Engineer: What is the target?

Analyst: It is Mini-ribonuclease 3 from a Eubacteriaceae bacterium, possibly just one domain. Its site is mostly helical, mixing nonpolar side chains with charged ones.

Engineer: These are the starting sequences.

Target: MEADIIFNSSAVKADMLNPAQLAYIGDAVYEIYIRNYLLSLGICKSSKLQQEAQLLVKAQTQSKALKIITPLLSEDENKIVLRGRNNKHKNKPQNATVEEYNNATGLEALIGYLYLSKQAEKIDEIINEILINLGKDKI

Binder, a 68-residue minibinder: SSDDDIEELLKEFADFTNEAKSKIEAKFDKRLEGAPPEVAEELKKLVRELFDKMQEKWAEILKARRAS

Here is the predicted structure of the unmutated complex.
């Protein structure tokens, strides 16, 4: 995915934000990447698209995704993840453990950090690795 | 007809995009608590622009497929 002019217009820098604020933008960016992927598969029904998106963006799946991409992270990137995982927790989603929720927040904080730091290539690398490993054939 | 099919696809993609946008916007108060107001407003603008750009991209792709 190419860098967008929107990245250049923002006055907000990643170092101005706490992990929850990074995770807010990271949640949106992750949703964008996942939904672009699903649309690229040729799925046309909103109900089916929403079903597939929910499976990929729920906290349990984001926790698995974090584990998949951890070997790709630099020391500095892993520090961002740890800060997101250690953020003061709020109401977690139903059916997710505290650990899964913390891992999901860590992933989102990393994505938000990379987005605001204009590191689109790293986001592409991370997302592609996630999708390859989650999309593997079960048959 | 194919025109009706494209309009239905555009509607399906808009519904899909708006569902995600609404979900993210619903988290605003909790996740942006404590941010300076100008930072919070910039983050909300960024999110709106991301989803608007996604919808524009796919609308253009669908219209290009119809034109070809």
């Amino acid at each position: 995915m190419e860098a967008d002019i929107i990245f250049n217009s923002s006055a907000v820098k990643a170092d101005m934000l706490n992990p929850a604020q990074l995770a807010y933008i990271g949640d949106a960016v992750y949703e964008i990447y996942i939904r672009n992927y699903l649309l690229s598969l040729g799925i046309c029904k909103s109900s089916k698209l929403q079903q597939e998106a929910q499976l990929l963006v729920k906290a349990q799946t984001q926790s698995k995704a974090l584990k998949i991409i951890t070997p790709l992270l630099s020391e500095d990137e892993n520090k961002i993840v740890l800060r997101g995982r250690n953020n003061k927790h709020k109401n977690k989603p139903q059916n997710a453990t505290v650990e899964e929720y913390n891992n999901a927040t860590g992933l989102e904080a990393l994505i938000g950090y990379l987005y605001l730091s204009k590191q689109a290539e790293k986001i592409d690398e991370i997302i592609n690795e996630i999708l390859i490993n989650l999309g593997k054939d079960k048959i | 007809s194919s025109d009706d099919d494209i309009e239905e696809l555009l509607k399906e993609f808009a519904d899909f995009t708006n569902e995600a946008k609404s979900k993210i916007e619903a988290k605003f108060d909790k996740r942006l608590e404590g941010a300076p107001p100008e930072v919070a407003e910039e983050l909300k603008k960024l999110v709106r622009e991301l989803f608007d750009k996604m919808q524009e991209k796919w609308a253009e792709i669908l219209k290009a497929r119809r034109a070809s």

Analyst: The binder meets the site with two helices. Every structure and binding outcome here comes from a prediction model, not from measurement. Each mutant is compared with the baseline, the best design so far.

Engineer: So if I introduce K30W, does binding go down?

Analyst: No, it is predicted to hold steady. Binder K30, in the first helix, has no stable partner, while tryptophan rests against the target's loop residue N91. That polar neighbor probably offers a large ring little. The baseline stays.

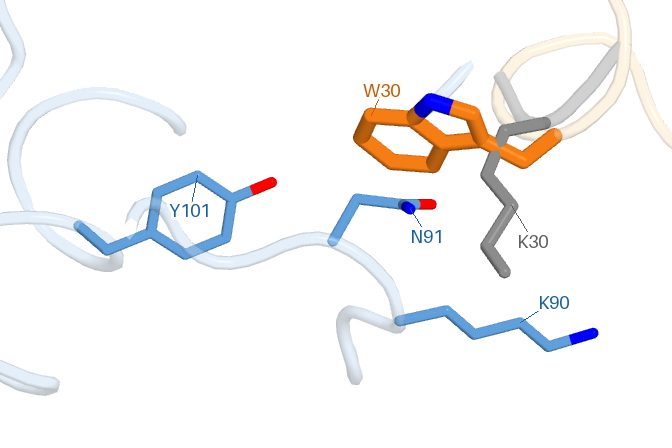
K30W near target K90, N91 and Y101, with the old side chain gray, the new one orange and target residues blue. These views use one predicted model apiece and draw its polar contacts as dashes; only those that persist from model to model count as bonds in the text.

Engineer: What's the binding outcome of L43A+F51E?

Analyst: A large predicted reduction. In the binder's second helix, L43 lies against target L17 and F51 against target I32. Alanine only grazes target Y24 and I25, and glutamate finds no lasting contact. Shrinking one nonpolar side chain and charging another plausibly undermines the hydrophobic interface, though their shares can't be separated.

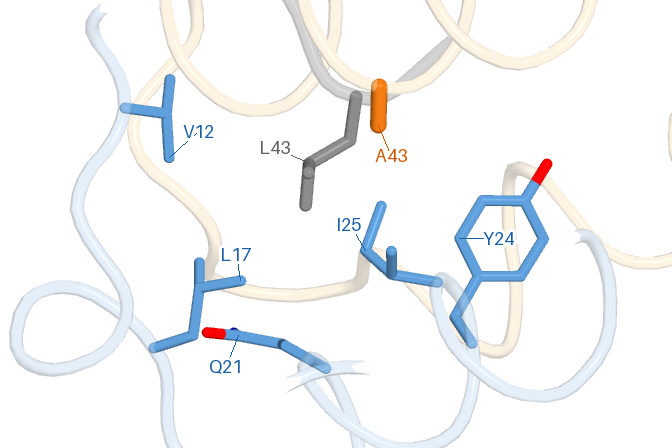
L43A with target V12, L17, Q21, Y24 and I25.

Engineer: Would E19M+L43F strengthen how the binder grips the target?

Analyst: No, the modelled grip weakens. Methionine keeps binder E19's contact with target Q50 but loses its salt bridge to target R35. Phenylalanine reaches beyond target L17 to V12, Y24, I25 and L116. Touching more residues need not mean fitting better, and the ring may be too bulky there.

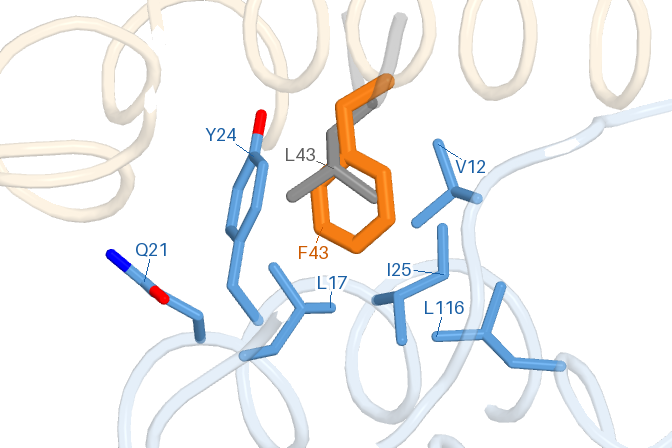
L43F among target V12, L17, Q21, Y24, I25 and L116.

Engineer: If I introduce E19Q+F28A, does binding go down?

Analyst: No, predicted binding goes up, and this becomes the baseline. Glutamine also keeps target Q50 and gives up the R35 salt bridge, so that bridge looks dispensable. Binder F28 hardly reaches target Y24, whereas alanine sits against it. Binder L43 and F51 gain target I25 and A28, respectively. Removing the ring may let the helices settle closer, but neither substitution is tested alone.

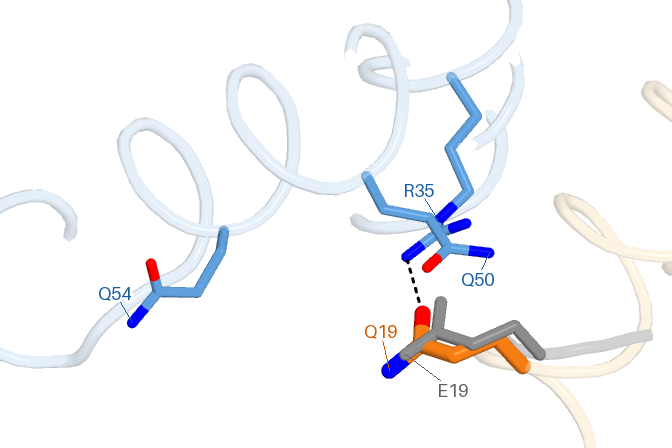
E19Q with target R35, Q50 and Q54.

Engineer: What's the binding outcome of F13Y+E42H+V47L+W58H?

Analyst: No meaningful shift is predicted. Tyrosine adds hydrogen bonds to the backbone of target I43 and C44. The binder's H42 and L47 keep their predecessors' partners, and H58 preserves the hydrogen bond to target N36. Meanwhile, binder E12 and F16 lose hydrogen bonds, so gains and losses may cancel.

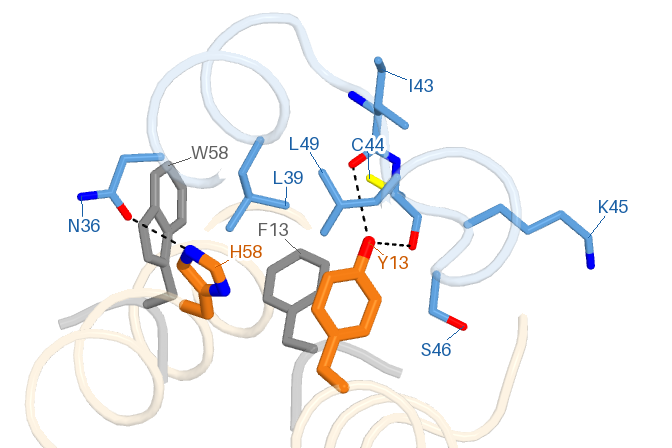
F13Y and W58H with target N36, L39, I43, C44, K45, S46 and L49.

Engineer: Would D15L+K27L+R31D+E33W strengthen the grip?

Analyst: No, it weakens in the prediction. Binder K27 and R31 both form salt bridges with target D27, and R31 also pairs with target E108. These all disappear, and aspartate brings a negative charge toward an acidic patch, a likely penalty. Binder positions 15 and 33 only brush the target before and after.

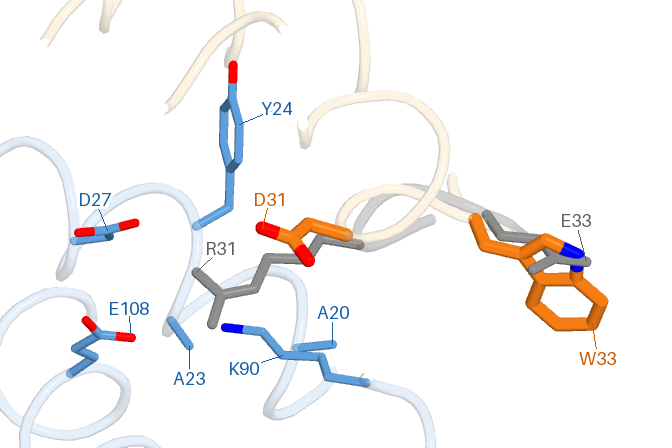
R31D and E33W with target A20, A23, Y24, D27, K90 and E108.

Engineer: So if I introduce L9Q+M54A, does binding go down?

Analyst: No, computed binding holds steady. Glutamine gives up binder L9's contact with target C44. Alanine keeps M54's contact with target I32 but no longer reaches target R35. Binder W58 picks up both I32 and R35, perhaps compensating for the shorter side chain.

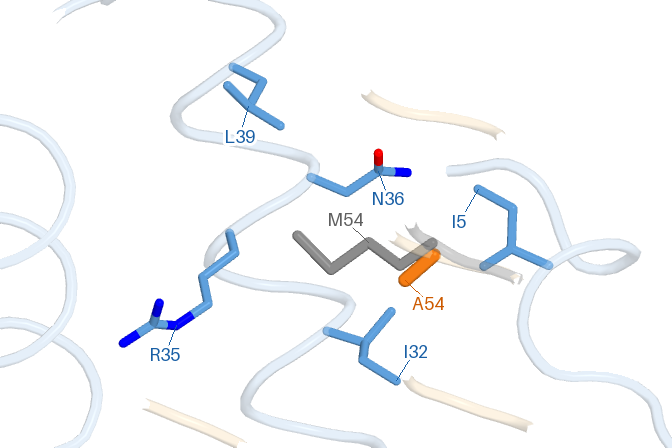
M54A with target I5, I32, R35, N36 and L39.

Engineer: What's the binding outcome of K23H+R31I?

Analyst: A predicted reduction. Histidine loses binder K23's salt bridge to target E31 and finds no replacement. Isoleucine touches target A20 and Y24, but cannot reproduce R31's salt bridges or its hydrogen bond to the backbone of target A23. Removing both positive charges probably leaves the acidic patch poorly matched.

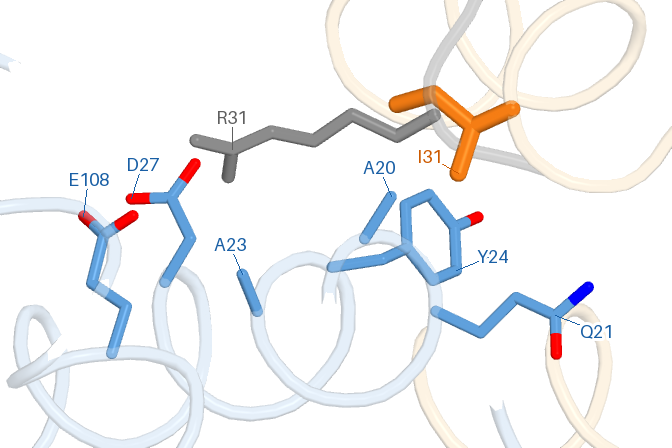
R31I with target A20, Q21, A23, Y24, D27 and E108.

Engineer: Would E12L strengthen how the binder grips the target?

Analyst: Yes, it strengthens predicted binding and joins the baseline. Binder E12, early in the first helix, hydrogen-bonds to the backbone of target S46. Leucine trades that bond for packing against target C44, K45, S46 and L49. This substitution comes alone, so the credit is clear. Covering that surface with a nonpolar side chain seems worth more than the hydrogen bond.

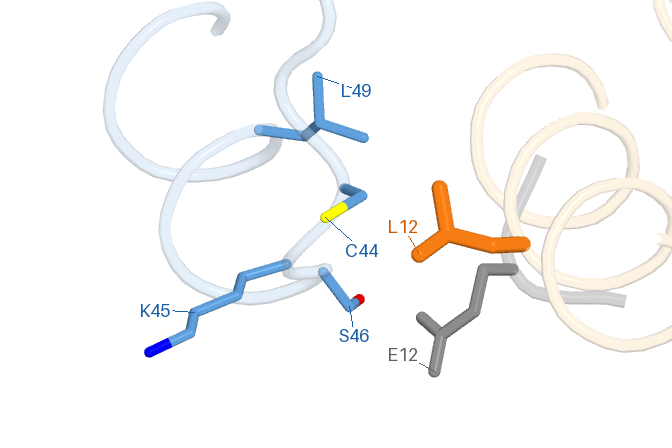
E12L against target C44, K45, S46 and L49.

Engineer: If I introduce K23R+L32Y, does binding go down?

Analyst: Yes, modelled binding drops. Arginine bridges to both target D27 and E31, where lysine reaches only E31. But binder L32 nestles against target Q21 and Y24, while tyrosine merely skims Q21, and neighboring binder R31 loses its hold on target A23. A poorly fitting tyrosine is the likelier cause.

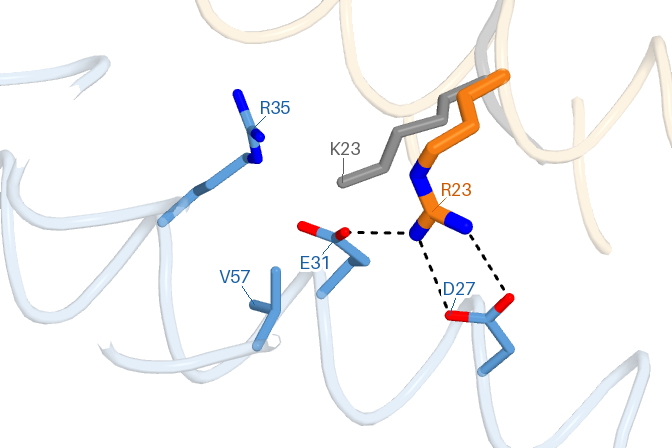
K23R with target D27, E31, R35 and V57.

Engineer: What's the binding outcome of A28V+F51L?

Analyst: A large reduction, by prediction. Valine still touches target Y24, while leucine keeps target I32 but loses F51's contact with target A28. Binder I24 and R31 also lose contacts with target D27. Extra bulk at binder position 28 and a missing ring at 51 could each disturb how the helices seat.

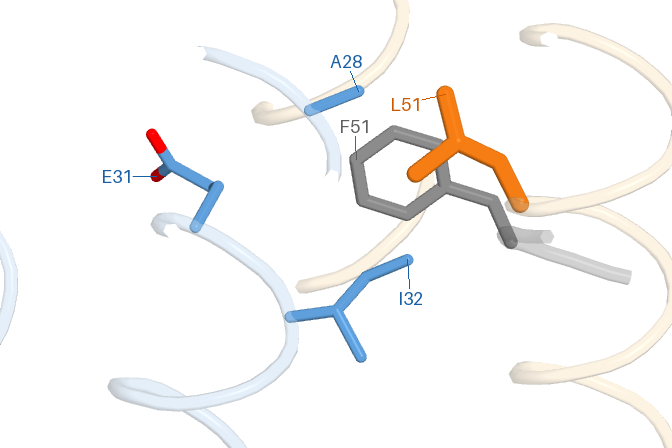
F51L with target A28, E31 and I32.

Engineer: Would F16Y+E33T+L43F+K57Q strengthen the grip?

Analyst: No, the computed grip is weaker. Tyrosine adds a hydrogen bond to the backbone of target R35 but trades target A53 for Q50. Threonine loses the salt bridge from the binder's loop to target K90, and binder position 57 has no stable partner either way. Phenylalanine again spreads across more of the target within a losing mutant, which suggests crowding without proving it.

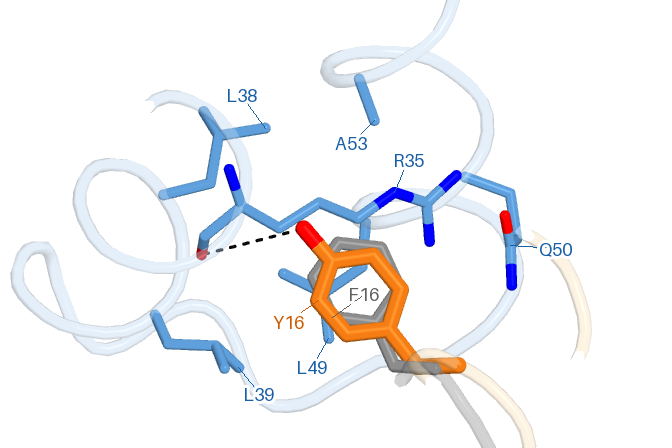
F16Y with target R35, L38, L39, L49, Q50 and A53.

Engineer: So if I introduce I6L+T17I+K23R+M54L, does binding go down?

Analyst: No, it is predicted to go up, and all four substitutions enter the baseline. Isoleucine meets target L39, where threonine has no steady contact. Arginine again pairs with target D27 and E31. Binder L54 keeps target I32 and N36 while releasing R35, and binder position 6 stays off the interface. Added nonpolar packing and charge pairing are plausible contributors. Arginine's presence here also strengthens the suspicion that L32Y caused the earlier drop.

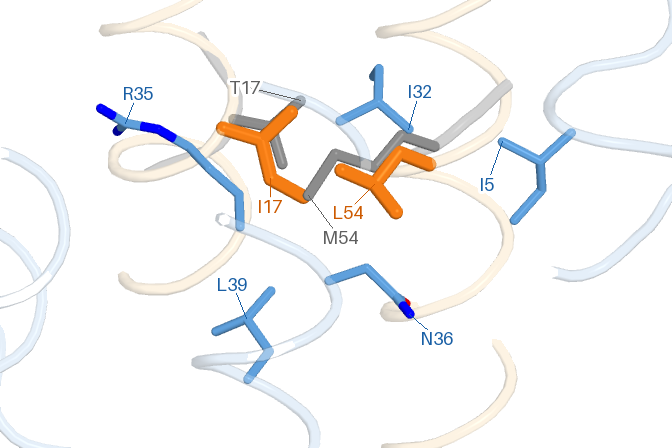
M54L and T17I with target I5, I32, R35, N36 and L39.

Engineer: What's the binding outcome of L9E?

Analyst: No meaningful predicted shift. Binder L9 leans on target C44, and glutamate scarcely touches it. Together with the earlier glutamine, this suggests a peripheral position that tolerates polar side chains. Leucine stays.

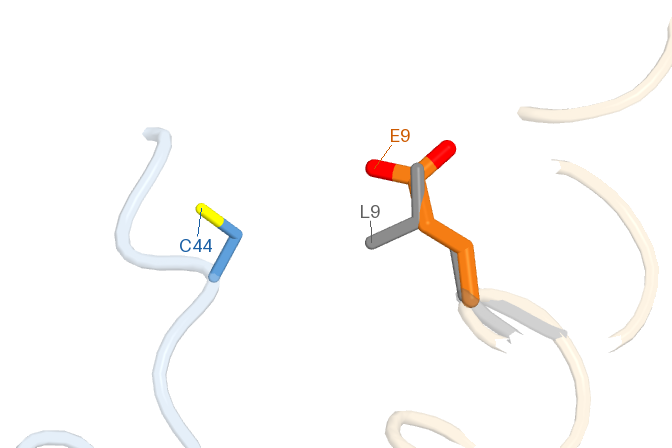
L9E beside target C44.

Engineer: Would I24L+K57I strengthen the grip?

Analyst: No, predicted binding stays roughly where it is. Leucine keeps target Y24, D27 and A28, loses E31, and gains a hydrogen bond to Y24 through its own backbone. In this baseline, binder K57 has a salt bridge to target E2 and a hydrogen bond to target N36. Isoleucine drops both and retains only target I5, so those polar links may contribute little.

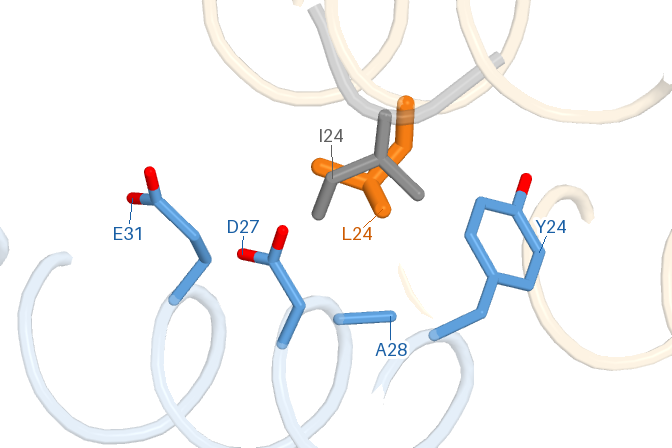
I24L with target Y24, D27, A28 and E31.

Engineer: If I introduce R31S+W58Q, does binding go down?

Analyst: No, it holds steady in the model. Serine keeps target Y24 but loses the salt bridges to target D27 and E108 and the hydrogen bond to A23. Glutamine preserves W58's hydrogen bond to target N36 and its contact with L39. So binder R31 is not essential here, perhaps because binder R23 and K27 remain to face the acidic patch. Both earlier losing mutants at position 31 also remove a second positive charge.

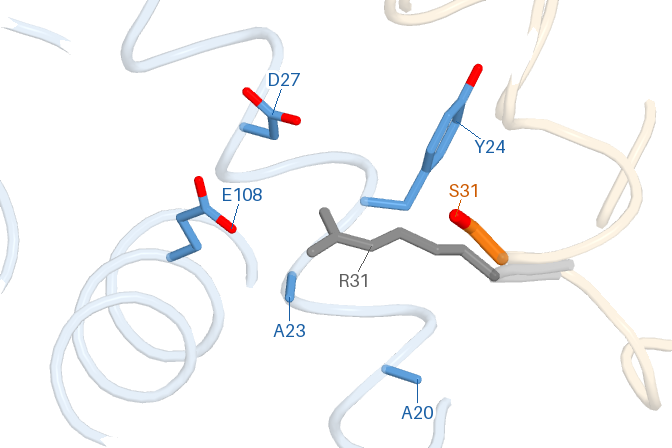
R31S with target A20, A23, Y24, D27 and E108.

Engineer: Which design comes out best overall?

Analyst: The one carrying I6L+E12L+T17I+E19Q+K23R+F28A+M54L. Its predicted binding is far better than the starting design's, and its modelled interface is confident.

Final binder: SSDDDLEELLKLFADFINQAKSRIEAKADKRLEGAPPEVAEELKKLVRELFDKLQEKWAEILKARRAS

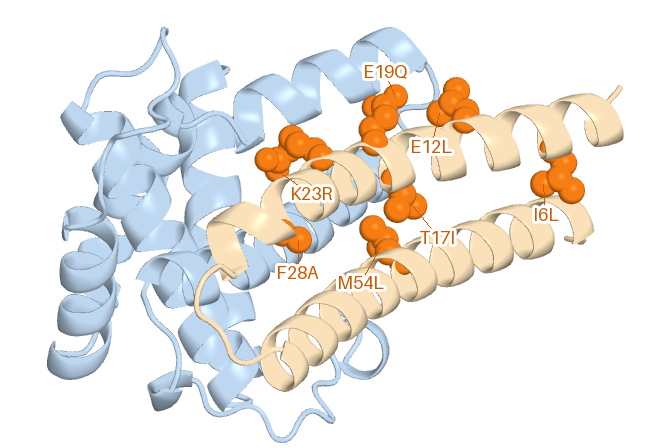
The whole final complex, with the target pale blue, the binder pale orange and side chains that differ from the start as orange spheres.

Engineer: What does this target want from a binder?

Analyst: The predictions favor a closely fitted nonpolar face. Binder L12 against target C44 and S46 is the best-isolated gain, and binder F13, F16 and I17 cover target L39. Around target Y24, they favor a small alanine at binder position 28 and leucines at 32 and 43. They also favor keeping binder F51 over target A28 and I32, since both large losses replace it, though never alone.

The target's acidic D27, E31 and E108 appear to want positive partners, supplied by binder R23, K27 and R31, with R31 replaceable when the others remain. Neutral glutamine suits binder position 19, position 58 accepts several side chains that hydrogen-bond to target N36, and positions 9, 30 and 57 look tolerant.

With the caution that most substitutions come in groups, the predictions favor avoiding aromatic rings at binder positions 32 and 43, alanine at 43, added bulk at 28, negative charge at 31 or 51, and the removal of several positive charges facing the acidic patch.